Substitutions in an antibody Fv modelled against an Oligoflexus response regulator

The target was a response regulator from Oligoflexus, possibly a single domain of the full protein. The binding site spanned two helices, the strand between them and the adjoining loops.

Target sequence: MAEPQRFAILIVDDEQDLCESLAYVLEDFGFETSTATTTAQAYHQIMNGRVDIVLSDVRMPGENGVEMIRRVRKQKPHEPVFILMTGFTDISEKDALAAGAEVMLRKPVKLEQLQVLLERIRKQLQEKAPA

Starting Fv: VH: EVKLHQSGAELVNPGASVKISCKAPGYTSTFYYLEWVKQRPGHGLEWIGEILTLDSDTNYNEKFKDKATFTADTSSNTAYMQLSSLTSDDSAVYYCAKLTLAYWGQGTTVTVSS VL: DIELTQSPSSMYASLGERVTITCKASQDIKGAVNWFQQKPGKSPKTLIYHNDKLDDGVPSRFSGSGSGQDYSLIISSLEFEDMGIYYCLQHYQLPFTFGGGTKLELK

All structures and binding outcomes were computed, and none was measured. Numbering was sequential along each chain. Binder residues are marked HC (heavy chain) or LC (light chain), and unmarked residues belong to the target. Each design was built on and compared with the template, the best design up to that point, initially the starting Fv.

Design 1 carried HC F31->L in CDR-H1, where the phenylalanine lay against E102, V103 and R120. The substitution left the predicted interaction about the same, and the template was kept. Leucine still reached V103 and R120, suggesting that an aromatic ring was not essential here.

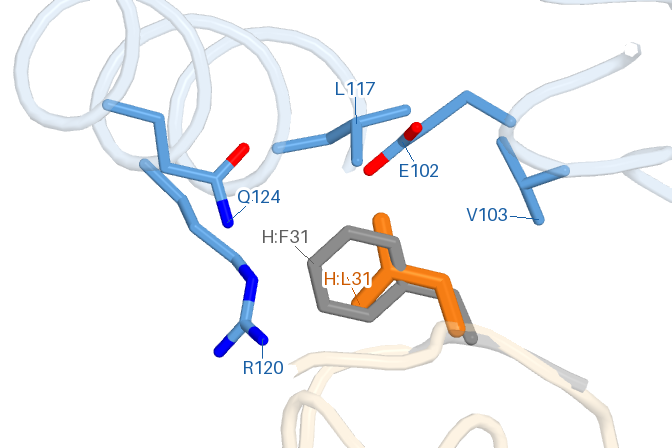
HC F31->L near E102, V103 and R120, with the old side chain in gray, the new one in orange and target residues in blue. The close-ups each come from a single predicted structure, whose polar contacts are dashed; the discussion ignores those that don't recur across predictions.

Design 2 combined HC D57->S in CDR-H2 with HC L99->S in CDR-H3. The aspartate had contacted Q113, and the leucine E93, K94 and L97. The computed verdict was essentially unchanged binding, so neither was retained. Both serines only grazed those partners, but new hydrogen bonds from HC T100 to R106 and between the HC F31 and E102 backbones may have compensated.

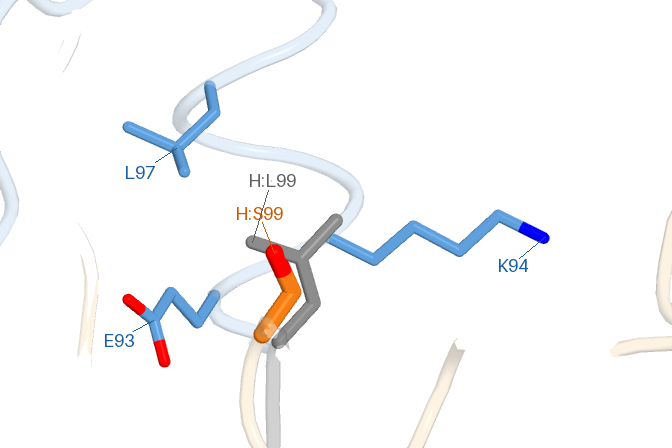
HC L99->S beside E93, K94 and L97.

Design 3 paired HC F31->W, at the V103 and R120 contact, with HC A102->W in CDR-H3, where alanine just brushed K94. With both tryptophans, predicted engagement was impaired, and the template stood. HC W31 kept V103 and R120 and formed a backbone hydrogen bond with E102. HC W102 pressed against K94, which lost its salt bridge to LC D55. Crowding of that lysine was a plausible cause, although neither substitution was tested alone.

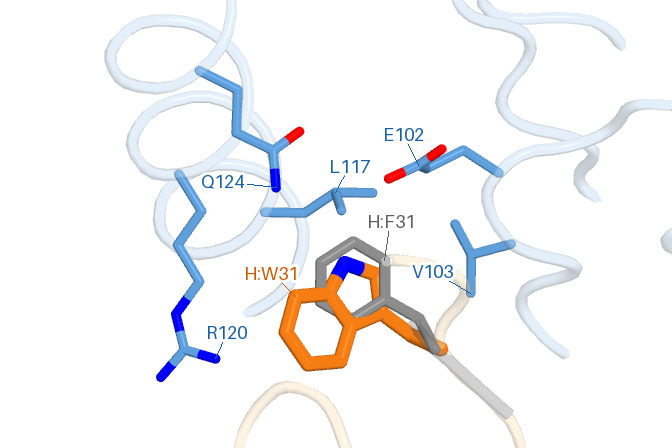
HC F31->W among E102, V103 and R120.

Design 4 introduced LC K30->G, LC D55->E and LC H91->R, one in each light-chain CDR. The original residues had respectively contacted T89, formed a salt bridge with K94 and grazed F88. Modelled affinity held steady, and the set was dropped. Glycine made no stable contact, glutamate preserved the salt bridge, and arginine hydrogen-bonded to the F88 backbone. The pose shifted, apparently trading contacts of HC F31 and HC Y33 for others at HC Y27 and HC T28.

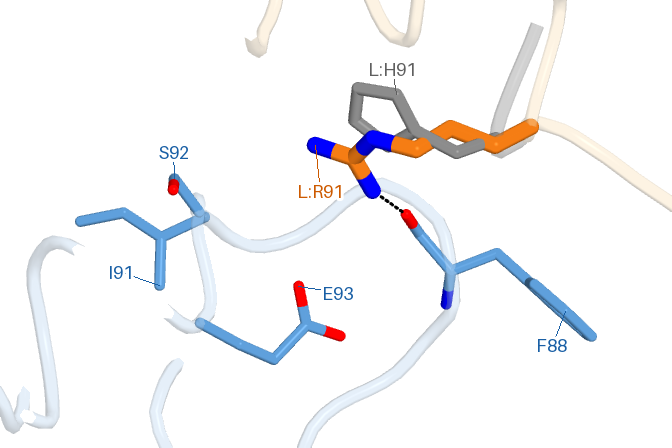
LC H91->R near F88, I91, S92 and E93.

Design 5 comprised HC E50->I, LC Y49->F and LC H50->K. The CDR-H2 glutamate had formed a salt bridge with R106. The framework tyrosine had lain along S92, K94 and D95, hydrogen-bonding to D95, and the CDR-L2 histidine had rested on I91 and S92. Together they greatly weakened the predicted interaction and were discarded. No reliable pose emerged. Losing both the charge facing R106 and the hydroxyl facing D95 could explain this, but the individual effects were unresolved.

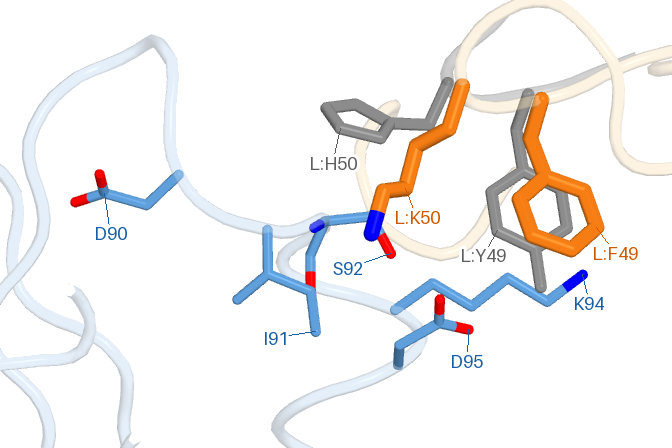
LC Y49->F and LC H50->K, superposed on the template pose, beside I91, S92, K94 and D95.

Design 6 joined LC D55->N, at the K94 salt bridge, with LC Y92->H, at a CDR-L3 contact with T89. The prediction was improved binding, and this became the template. Asparagine hydrogen-bonded to K94, while neighboring LC D56 took over the salt bridge. Histidine kept the T89 contact, HC Y103 packed against K94, and LC F96 met F88. The fuller enclosure of K94 may have helped, though neither substitution could be credited separately.

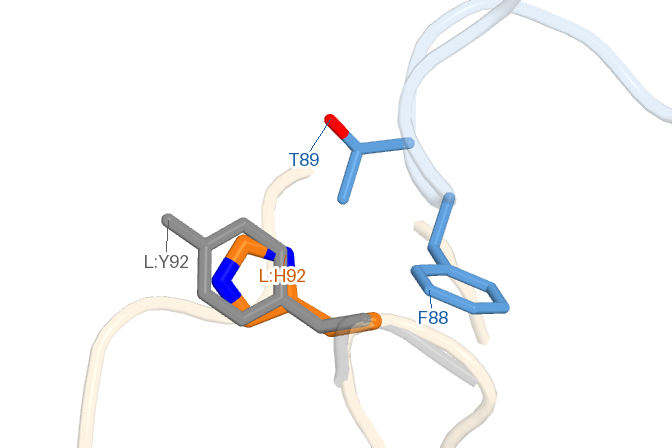
LC Y92->H next to F88 and T89.

Design 7 applied HC F31->L to the new template, in which the phenylalanine contacted E102, V103, L117 and R120 and made a backbone hydrogen bond with E102. Expected engagement was enhanced, and the leucine was carried forward. It touched only V103, so the contacts did not explain the gain. Comparison with design 1 suggested that its effect depended on the surrounding sequence.

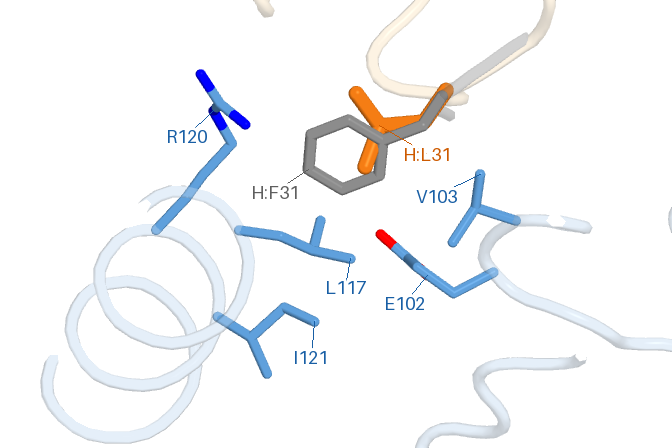
HC F31->L near E102, V103, L117 and R120.

Design 8 carried HC S29->Y, at a CDR-H1 position without stable target contact. Computed affinity stayed about level, leaving the template in place. Tyrosine only skimmed E102, R120 and Q124, probably too loosely to contribute, and HC Y103 lost its hydrogen bond to K94.

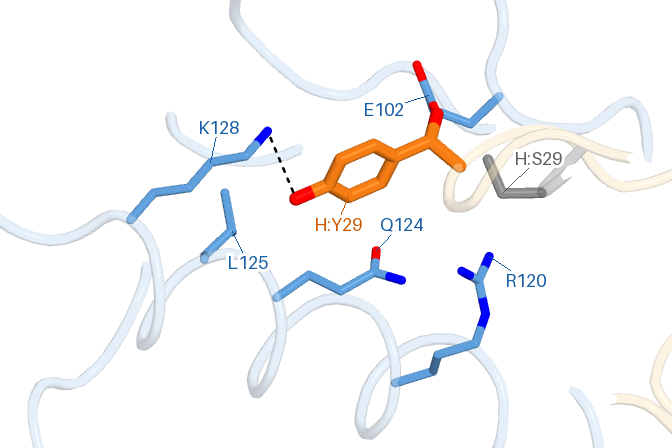
HC S29->Y near E102, R120 and Q124, with the template superposed on the new pose.

Design 9 tested LC K30->H, replacing the lysine that lay against T89. The modelled interaction was little affected, and the substitution was not adopted. Histidine merely brushed D90. Together with the glycine in design 4, this suggested that the position mattered little.

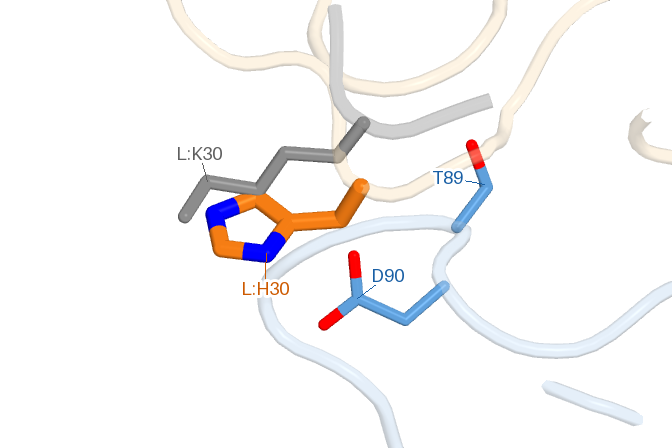
LC K30->H beside T89 and D90.

Design 10 made HC D55->N in CDR-H2, where the aspartate formed a salt bridge with R120. Binding was predicted to be roughly unchanged, and the template remained. Asparagine settled against V116, implying that the salt bridge was dispensable in this background.

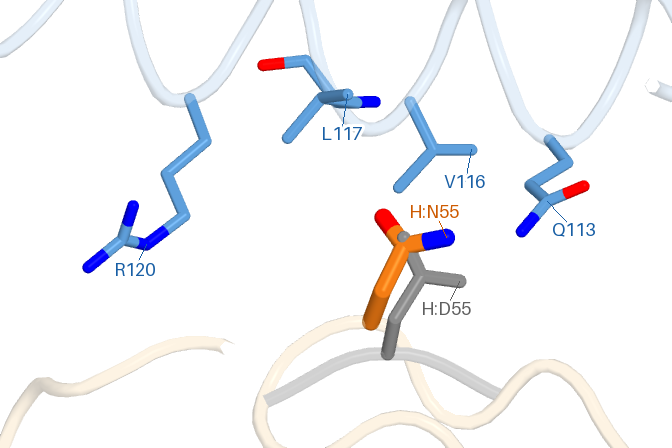
HC D55->N near V116, L117 and R120.

Design 11 combined HC L31->F, HC A102->D and LC H91->R. The leucine had contacted V103, while the alanine and histidine had grazed K94 and F88, respectively. Predicted engagement was severely impaired, and all three were set aside. Phenylalanine reached V103 and L117, aspartate found no stable partner, and arginine only brushed F88. The pose moved, bringing CDR-H2 leucines onto Q113 and V116 but breaking the HC E35 salt bridge to R106 and the HC Y33 backbone hydrogen bond to E93. These losses probably mattered, but could not be traced to one substitution.

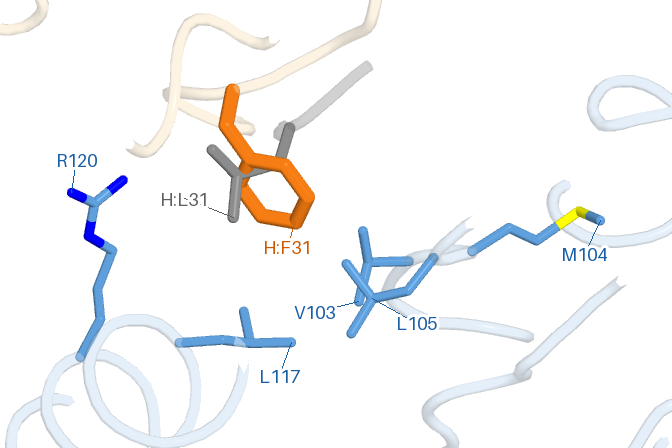
HC L31->F near V103, L105 and L117, with the template superposed on the new pose.

Design 12 introduced HC L31->Y, HC L99->I and LC K30->H. The outgoing residues had contacted V103, the E93 and K94 pair, and T89, respectively. Modelled affinity rose, making this the template. Tyrosine spread across E102, V103, L117 and R120, isoleucine extended its contacts to L97, and histidine scarcely met T89. Since LC K30->H alone had been neutral, broader heavy-chain packing was the likelier explanation, though its source was not isolated.

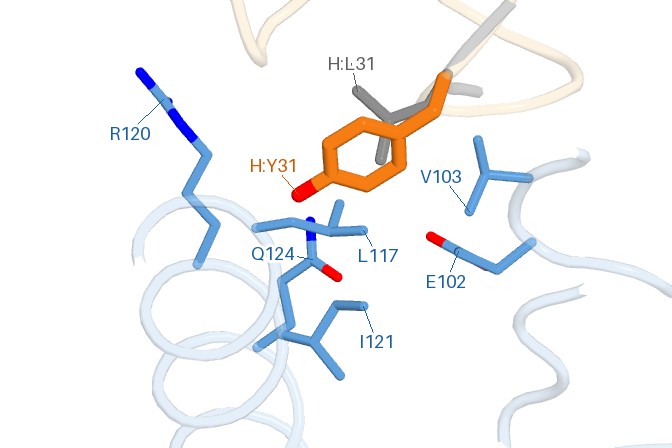
HC L31->Y among E102, V103, L117 and R120.

Design 13 carried LC N55->Y, replacing the asparagine hydrogen-bonded to K94. This weakened the predicted interaction and was not kept. The ring packed against K94 without a hydrogen bond, and the bonds from HC Y103 to K94 and from the HC L54 backbone to R120 disappeared. Aspartate, glutamate and asparagine had all made polar contacts here, suggesting that the lysine preferred a compact polar partner.

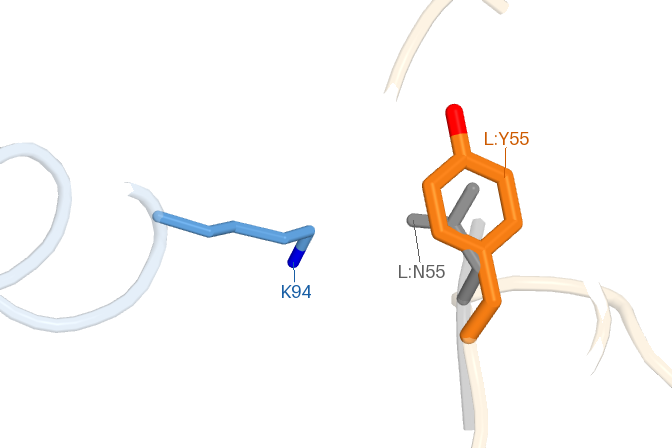
LC N55->Y beside K94.

Design 14 paired HC Y31->F with HC D55->N. The tyrosine had covered E102, V103, L117 and R120, and the aspartate had hydrogen-bonded to the L117 backbone. The computed result was sharply reduced binding, and the template was retained. Phenylalanine lay on V103 and L105, asparagine only grazed Q113, and HC Y33 lost its hydrogen bonds to E93 and R106. The latter loss may have been decisive. HC D55->N had been tolerated in design 10, but on another template, so the missing hydroxyl could not be blamed alone.

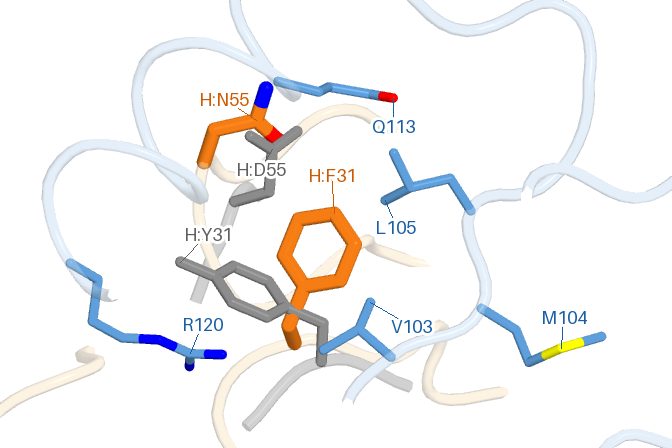
HC Y31->F and HC D55->N near V103, L105, Q113 and R120, with the template superposed on the new pose.

Design 12 was the best overall, with a confidently modelled interface and far better predicted binding than the starting Fv. It carried HC F31->Y, HC L99->I, LC K30->H, LC D55->N and LC Y92->H.

Final Fv: VH: EVKLHQSGAELVNPGASVKISCKAPGYTSTYYYLEWVKQRPGHGLEWIGEILTLDSDTNYNEKFKDKATFTADTSSNTAYMQLSSLTSDDSAVYYCAKITLAYWGQGTTVTVSS VL: DIELTQSPSSMYASLGERVTITCKASQDIHGAVNWFQQKPGKSPKTLIYHNDKLNDGVPSRFSGSGSGQDYSLIISSLEFEDMGIYYCLQHHQLPFTFGGGTKLELK

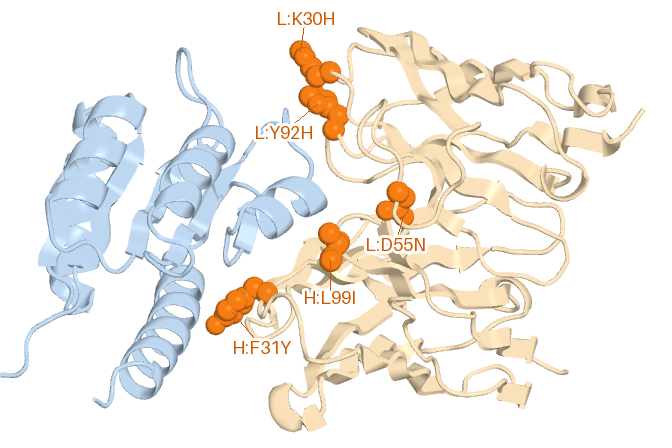
The final complex, with the target in pale blue, the binder in pale orange and side chains differing from the start as orange spheres.

Overall, the predictions favored complementary charges and hydrogen bonds around R106, K94 and D95. R106 was held by acidic HC E35 and HC E50 and by HC Y33, which also bonded to E93, as did HC T100. K94 suited compact polar LC N55, acidic LC D56 and the hydrogen bond from HC Y103. D95 was matched by LC Y49 and basic LC K53. Packing came from HC position 31 over V103, where tyrosine served in the best design and leucine was also accommodated, and from aliphatic HC I99 near L97. HC position 29 and LC position 30 appeared permissive. The predictions disfavored a bulky ring at LC position 55, the paired tryptophans at HC positions 31 and 102, and combinations that removed polar partners of R106 and D95 or pulled HC Y33 away from E93.